Reshaping a minibinder against a Bacillus DinB family protein

The starting design is a helical minibinder of 71 residues, modelled against a DinB family protein from Bacillus.

Target sequence: MKDRKELLAAQFAACTNVPNWFVPLEQAVKGLNAEQAAWNDVPGANSIWSIVYHLTFWNERYLVRFNGNTPTDQVENNDVTFDVSNVDITEENWNTAVNRLMSSLLDWQDAILQADDAKLDSPVIDGEKGEWWDTIANIAIHTSYHIGQIVDIRKRQGSWNQQ

Starting design: MTKEEYNKLSEEELKKLVYEIVEVIIERNGGKYKFSVPEIEEITKRVMKRVKEEGVLDQELVDETIEEFLK

Modelled complex:
Amino acid sequence: MKDRKELLAAQFAACTNVPNWFVPLEQAVKGLNAEQAAWNDVPGANSIWSIVYHLTFWNERYLVRFNGNTPTDQVENNDVTFDVSNVDITEENWNTAVNRLMSSLLDWQDAILQADDAKLDSPVIDGEKGEWWDTIANIAIHTSYHIGQIVDIRKRQGSWNQQ
Amino acid sequence: MTKEEYNKLSEEELKKLVYEIVEVIIERNGGKYKFSVPEIEEITKRVMKRVKEEGVLDQELVDETIEEFLK
């Protein structure tokens, strides 16, 4: 691998649907129903559904920025990005949530592969020192961090019995 | 950003830009910073004041403003 965009896209693929050192998101959520996804171990713990919502929020927000636009949603604090209390617990809503997160990760892979070095070396926003190559790497790390939490929650609730 | 570049922005345009810069810095440092929206708005206001007084808008000015806010 001789190109940064190929390295970064491979990291996203590992998080999405290409098994590597850890199970990707597709496998991590496979076979879950809505009630399992909404399950809370203890008060204040995140559900798998809340983690999926949280990942979607940040992935989409930064993809909007990567495409040269300004996100319109105001972030009151990080805790609200886990809040799924207004979503009905149905199989349809759960499948929509999973598909939306999967789409965000696939869209990221495509956006990374379309980028050139000038884009990757550019700041996330004019006036900031943070550059896209480093920010993209941390989005992948953040996704993998939460995939680990999803698998752990499944083990605690008894739904992790996969291949 | 150069003085010439930000001087072309209206006051409202500059405020939106500064707010987004502060937002991105805070978001990327979520392990270090935990600010509410009113706190981000106050930090933005202070950055705007310093930009007007010092004629500079860069990462160092924003970082200094955040650290002073935390004192």

Every structure and binding outcome here is a computed prediction, not a measurement.

The binder's second helix supplies most of the interface. Its Glu20, Glu23 and Glu27 face a positively charged patch formed by target Arg61 and Arg65, while its Leu17, Ile21 and Val24 gather around target Ile125. From the third helix, Val37 meets the target loop carrying Gln74 and Glu76, and from the fourth, Gln59 lies along target Gly127 to Lys129. Each round mutates the best design so far, called the parent, and is judged against it.

Round 1 combines E20I and E41D. Binder Glu20 forms a salt bridge with target Arg65, hydrogen bonds to Thr70 and leans on Ile125, while binder Glu41 only grazes target Gln74. The variant is a far poorer predicted binder, with no reliable placement on the target. Isoleucine cannot make glutamate's polar contacts, which may contribute, but the two mutations cannot be separated.

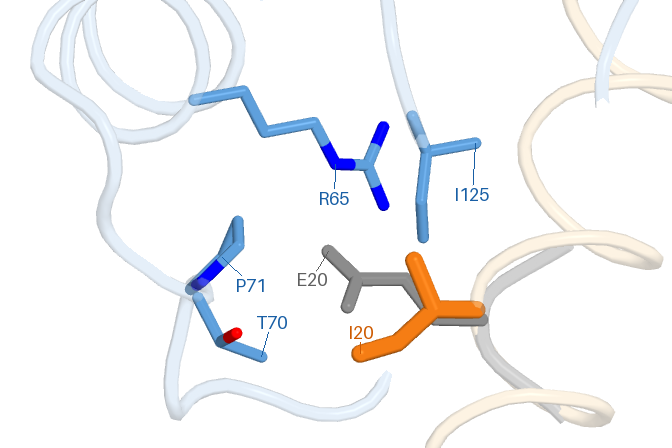
E20I laid onto the parent's pose near target Arg65, Thr70, Pro71 and Ile125, with the old side chain gray, the new one orange and target residues blue. The close-ups each come from a single predicted structure, whose polar contacts are dashed; some don't hold up in repeat predictions, and the text doesn't count them.

Round 2 tries L17Q and Q59M. Binder Leu17 rests on target Ile125, and binder Gln59 hydrogen bonds to the target backbone at Gly127 and Lys129. The predicted effect is strongly negative, and the binder's position becomes uncertain. Putting a polar group beside a hydrophobic residue could be responsible, as could losing the side-chain amide at position 59.

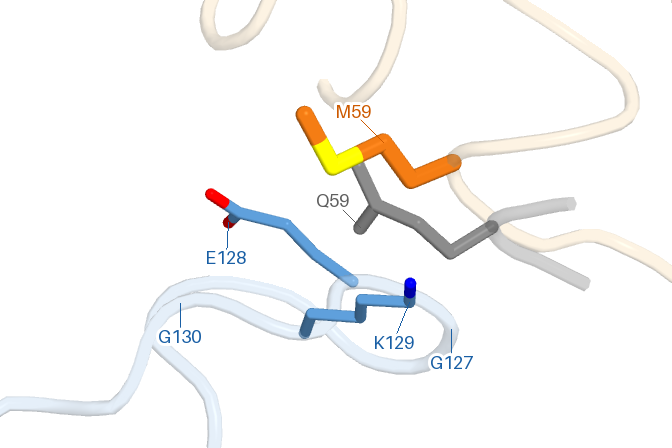
Q59M beside target Gly127, Glu128, Lys129 and Gly130.

Round 3 introduces E20W and E27Y. Binder Glu20 spans target Arg65, Thr70 and Ile125. Binder Glu27 pairs with target Arg61 and Arg65, hydrogen bonds to Tyr62 and lies against Trp58. By the model, this variant is much less likely to bind. No dependable complex emerges, plausibly because bulky neutral rings replace the acids that complement the arginines.

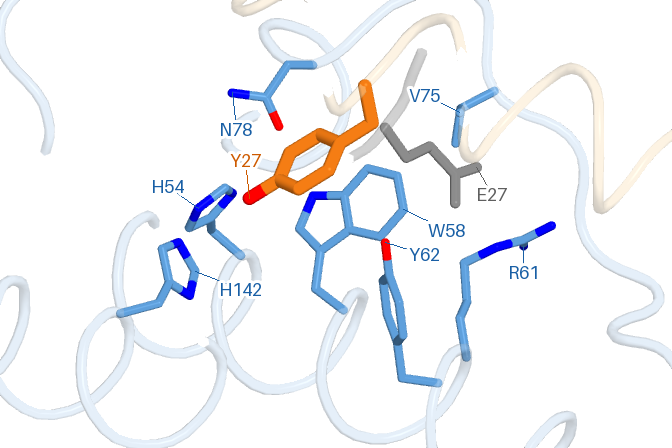
E27Y among target residues including Trp58, Arg61 and Tyr62.

In round 4 the mutations are D58Y and Q59L. Binder Asp58 brushes target Gly127, and binder Gln59 hydrogen bonds to the same loop. The pair is predicted to be neutral, so the parent stays. Binder Tyr58 finds no lasting contact, while Leu59 still rests on target Glu128 and Lys129. The glutamine's hydrogen bonds thus look dispensable, which casts some suspicion on L17Q in round 2.

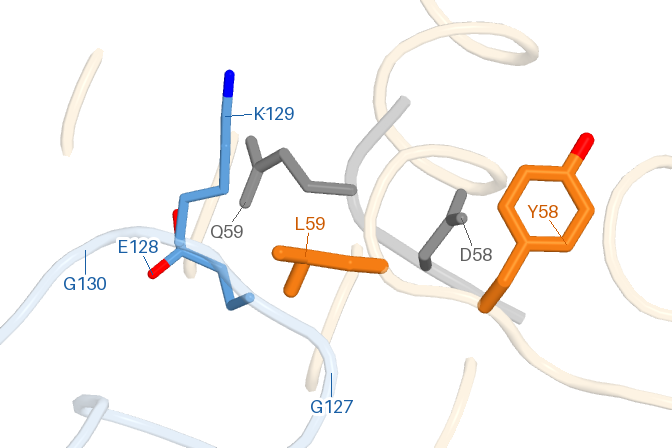
Q59L and D58Y with target Gly127 to Gly130.

Round 5 pairs L17F with E27Y, changing the leucine on target Ile125 and the glutamate held by target Arg61, Arg65 and Tyr62. Together they are expected to reduce affinity. Binder Phe17 keeps the leucine's contact, but Tyr27 lies against target Trp58, Val75 and Asn78 without the salt bridges or hydrogen bond. Aromatic packing seems a poor exchange for that polar network.

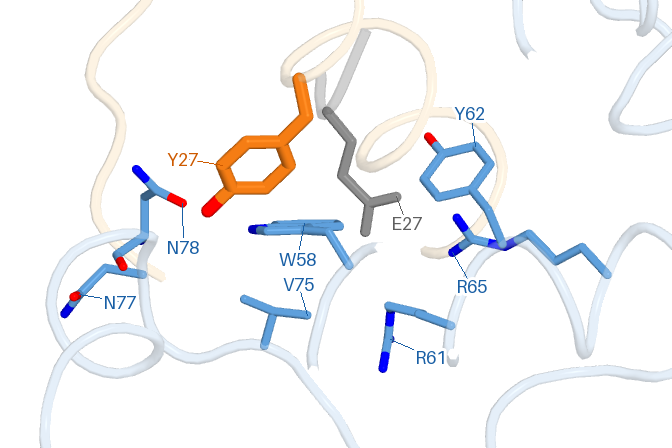
E27Y with target Trp58, Arg61, Tyr62, Arg65, Val75 and Asn78.

Round 6 makes E20D and R28H. Binder Glu20 reaches target Arg65 and Thr70, and binder Arg28 forms salt bridges with target Glu128 and Asp134. The combination is predicted to be highly deleterious and yields no trustworthy pose. Both replacements are shorter, and histidine is mostly uncharged, so either may fail to engage the old partners.

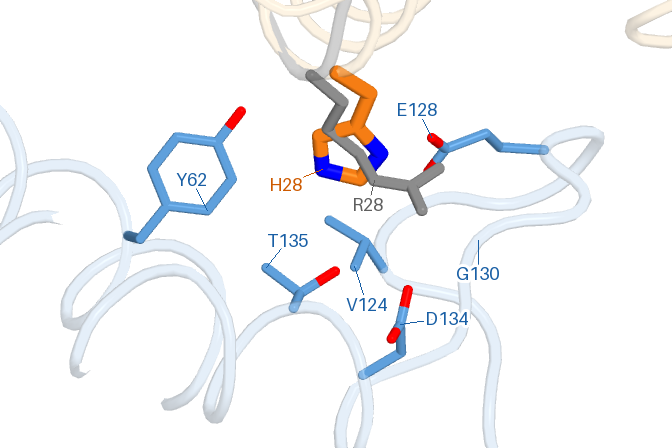
R28H near target residues including Glu128, Gly130, Asp134 and Thr135.

Round 7 tests E27Q with E41D. Binder Glu27 bridges target Arg61 and Arg65, whereas binder Glu41 hardly reaches target Gln74. The result is a poorer predicted binder. Binder Gln27 retains the contacts with target Trp58 and Tyr62 but loses the salt bridges, and Asp41 has no steady partner. Because glutamine preserves the shape, this points to the charge at position 27, although E41D may contribute.

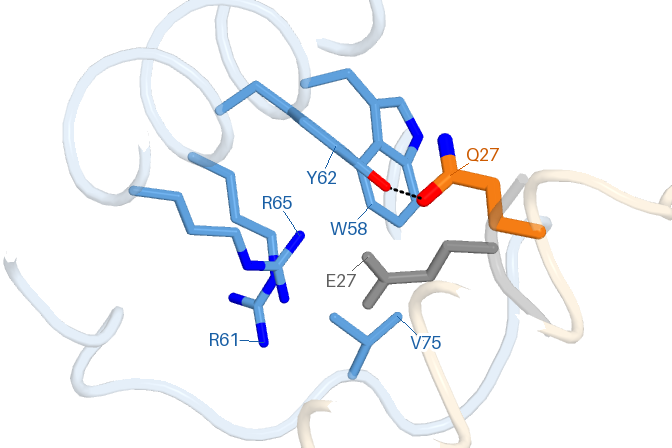
E27Q with target Trp58, Arg61, Tyr62, Arg65 and Val75.

Round 8 brings G30I and I40F, at binder positions that have no consistent contact with the target. The predicted effect is positive, and the variant becomes the parent. Binder Ile30 now reaches target Asn78, and Phe40 lightly touches target Gln74, though binder Glu20 and Arg28 lose their salt bridges to target Arg65 and Asp134, respectively. Replacing glycine may add contact surface and steady the helix, but the gain belongs to the pair.

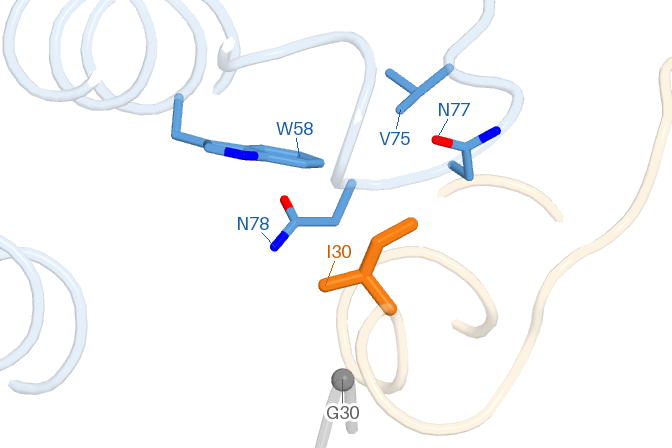
G30I beside target Trp58, Val75, Asn77 and Asn78.

Round 9 applies E23Q and V37T. Binder Glu23 pairs with target Arg61 and Arg65, and binder Val37 sits against target Glu76. This variant is a better predicted binder, and both mutations are carried forward. Binder Gln23 hydrogen bonds to target Arg65 and the backbone of Asp73, while Thr37 hydrogen bonds to target Glu76. Amides and hydroxyls can both donate and accept hydrogen bonds, which probably suits this polar loop.

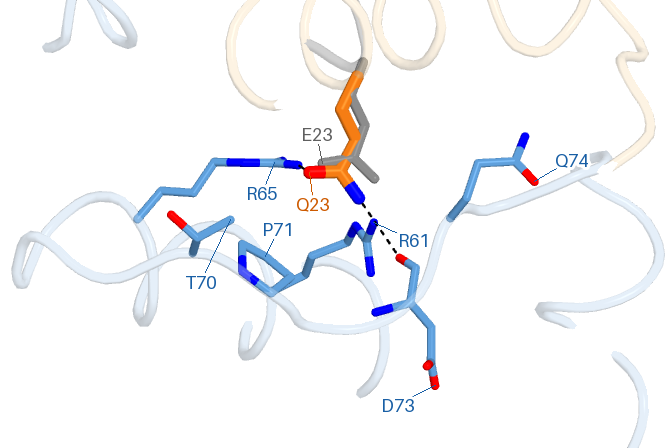
E23Q with target Arg61, Arg65, Thr70, Pro71, Asp73 and Gln74.

Round 10 combines Q23D and E27F. Binder Gln23 links target Arg65 and Asp73, and binder Glu27 engages target Arg61, Arg65 and Tyr62. The model makes this variant less likely to bind. Binder Asp23 forms salt bridges with the arginines, while Phe27 settles against target Trp58, Val75, Asn77 and Asn78. An acid at position 23 apparently cannot stand in for one at 27.

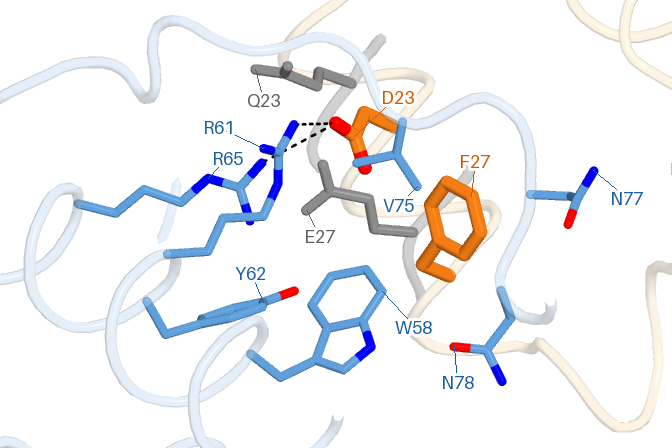
E27F and Q23D near target residues including Trp58, Arg61, Arg65 and Asn78.

Round 11 tries Q23R and F35A. Binder Gln23 hydrogen bonds to target Arg65 and Asp73, and the backbone of binder Phe35 to target Gln74. These mutations are predicted to be deleterious. Binder Arg23 bonds to target Pro71, Asp73 and Gln74, and Ala35 makes a backbone bond with target Glu76. However, the new arginine sits close to target Arg61 and Arg65, so repulsion may outweigh those bonds. Losing the phenyl ring could also matter.

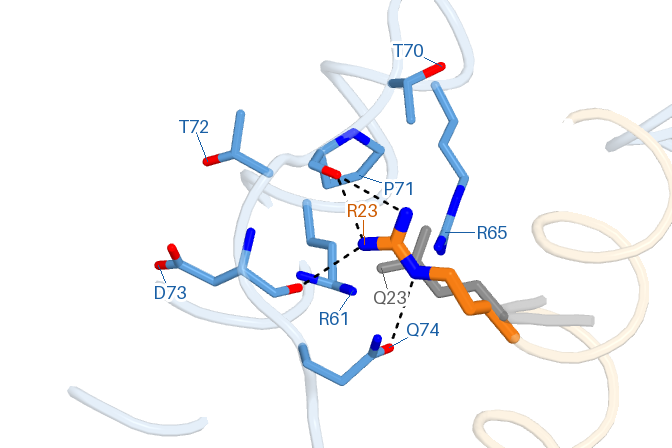
Q23R beside target Arg61, Arg65 and Thr70 to Gln74.

Round 12 makes Y19F and E27M. Binder Tyr19 now rests on target Thr70, while binder Glu27 holds target Arg61, Arg65 and Tyr62. Affinity is expected to fall. The binder shifts, bringing its Phe19 onto target Gln74 and Val75 and its Met27 onto target Trp58 and Asn77. Binder Glu20 takes over the arginines, but again another acid seems not to compensate.

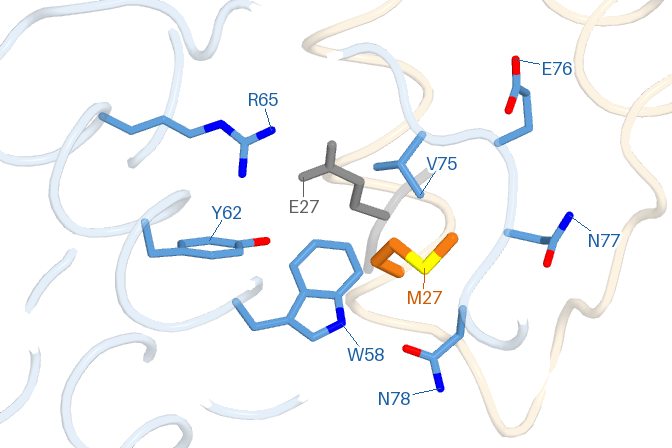
E27M with target Trp58, Tyr62, Arg65 and Val75 to Asn78.

In round 13 the mutations are E20Q and T37P. Binder Glu20 contacts target Thr70 and Ile125, and binder Thr37 hydrogen bonds to target Glu76. The predicted effect is negligible, and the parent is retained. Binder Gln20 reproduces the glutamate's contacts, while Pro37 touches target Glu76 without hydrogen bonding. Taken with the isoleucine, tryptophan and aspartate variants, this suggests that length and hydrogen bonding matter more than charge at position 20.

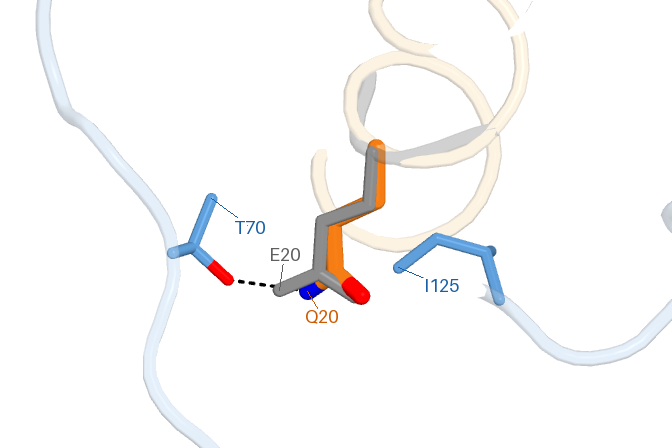
E20Q with target Thr70 and Ile125.

Round 14 introduces I21T and E27W. Binder Ile21 lies on target Ile125, Gly127 and Glu128, and binder Glu27 faces the target's arginine patch. The variant is a much poorer predicted binder and cannot be placed with confidence. Losing the acid fits the earlier pattern, and the smaller, more polar threonine may weaken packing as well.

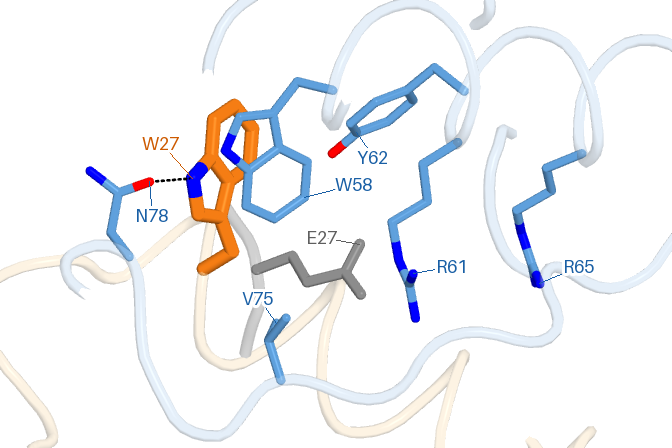
E27W among target Trp58, Arg61, Tyr62, Arg65, Val75 and Asn78.

Round 15 tests F35L and T37H. Binder Phe35 bonds through its backbone to target Gln74, and binder Thr37 bonds to target Glu76. By the model, binding is about as likely as before, so neither mutation is kept. Binder Leu35 and His37 each hydrogen bond to both of those residues, but binder Gln23 loses its bond to target Arg65, and Arg28 its bond to target Thr135. The gains and losses may cancel.

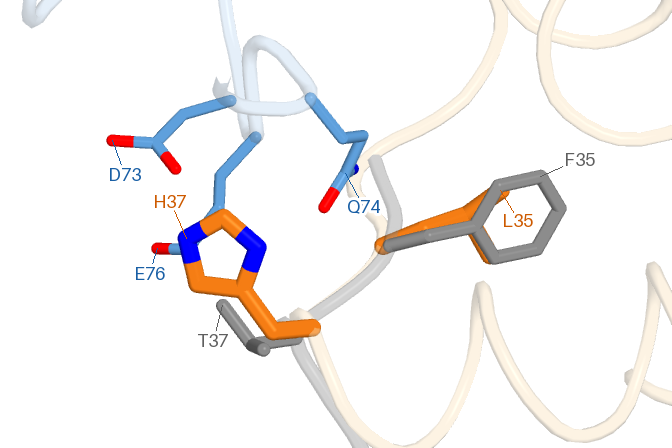
T37H and F35L beside target Asp73, Gln74 and Glu76.

Round 16 pairs I30Q with T37N. Binder Ile30 covers target Asn77 and Asn78, and binder Thr37 hydrogen bonds to target Glu76. The predicted effect is negative. Binder Gln30 touches target Trp58 and Asn78, while Asn37 meets target Glu76 without hydrogen bonds. Proline also lost those bonds at no apparent cost, so the loss of a hydrophobic side chain at position 30 is the likelier cause.

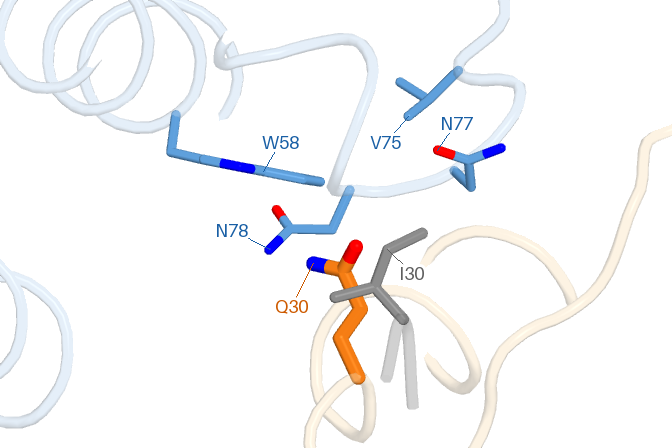
I30Q with target Trp58, Val75, Asn77 and Asn78.

Round 17 applies K34Y and F40Y, where binder Lys34 leans on target Asn77 and binder Phe40 on target Gln74. The mutations are expected to reduce affinity. Both tyrosines keep those contacts, and Tyr40 adds a hydrogen bond to the backbone of target Val75, while binder Phe35 loses its bond to target Gln74. These small changes do not clearly explain the result.

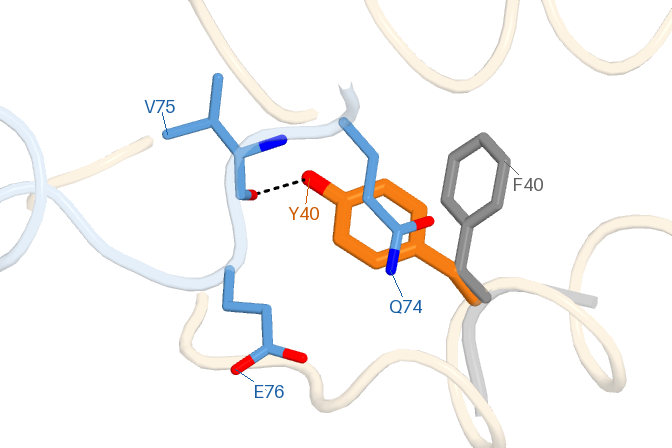
F40Y near target Gln74, Val75 and Glu76.

Round 18 makes I25L and L57K. Binder Ile25 and Leu57 only skim target Glu128 and Gly127, respectively. The pair is predicted to be severely deleterious. Binder Leu25 remains marginal and Lys57 has no stable contact, yet binder Met1 and Tyr6 now meet the target, while Ile21, Gln23 and Arg28 each lose a contact. The mutated residues' own contacts explain little, and the binder's internal packing may be disturbed.

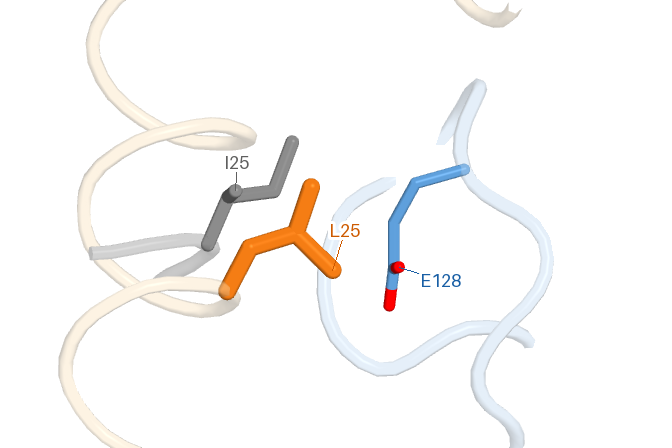
I25L beside target Glu128.

Round 19 combines I21L and G31D. Binder Ile21 sits on target Ile125, Gly127 and Glu128, while binder Gly31 has no regular partner. The pair is predicted to be beneficial and is kept. Binder Leu21 touches the same residues, Asp31 just reaches target Asn78, and Leu17 gains contact with target Asp126. With so little change at the interface, one possible reason is helix stability, since leucine favors a helix more than isoleucine does, and aspartate more than glycine.

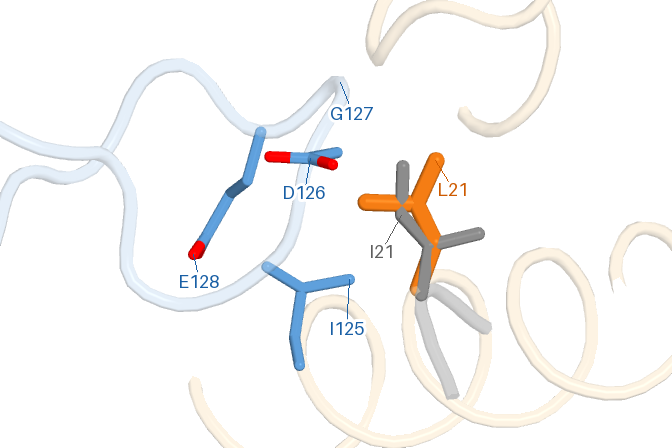
I21L with target Ile125, Asp126, Gly127 and Glu128.

This variant is the best overall, carrying I21L, E23Q, G30I, G31D, V37T and I40F. It is a far better predicted binder than the starting design, and its interface is modelled with confidence.

Final design: MTKEEYNKLSEEELKKLVYELVQVIIERNIDKYKFSTPEFEEITKRVMKRVKEEGVLDQELVDETIEEFLK

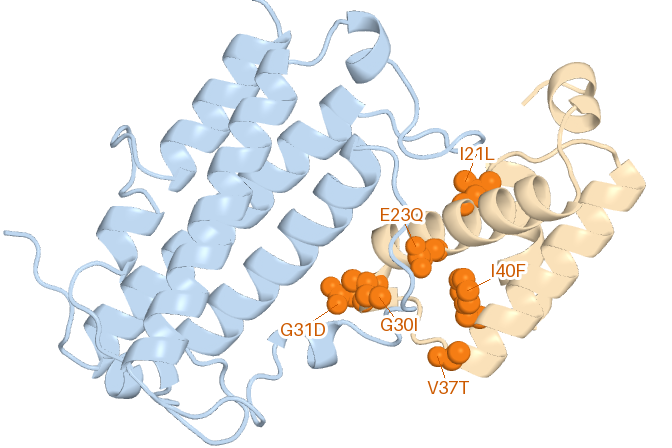
The final complex, with the target pale blue, the binder pale orange and side chains that differ from the start shown as orange spheres.

The predictions most consistently favor a glutamate at binder position 27, where it meets target Trp58, Arg61, Tyr62 and Arg65. Every variant replacing it fares worse, though each also carries a second mutation. Nearby, they favor glutamine at 23 for hydrogen bonding to target Arg65, and glutamate or glutamine at 20 to reach target Thr70. Hydrophobic side chains at 17, 21 and 24 suit the target loop around Ile125, with binder Arg28 pairing with target Glu128.

Along target Gln74 to Asn78, the favored design has a hydrophobic isoleucine at 30, lysine at 34, threonine at 37 and phenylalanine at 40, although position 37 also appears to tolerate proline or histidine. The predictions argue against a positive charge beside the target's arginines, polar replacements at 17, 21 or 30, and exchanging the salt bridges at 27 for extra packing. They also call for care with hydrophobic residues such as binder Ile25 and Leu57, which hardly touch the target but may support the binder's fold.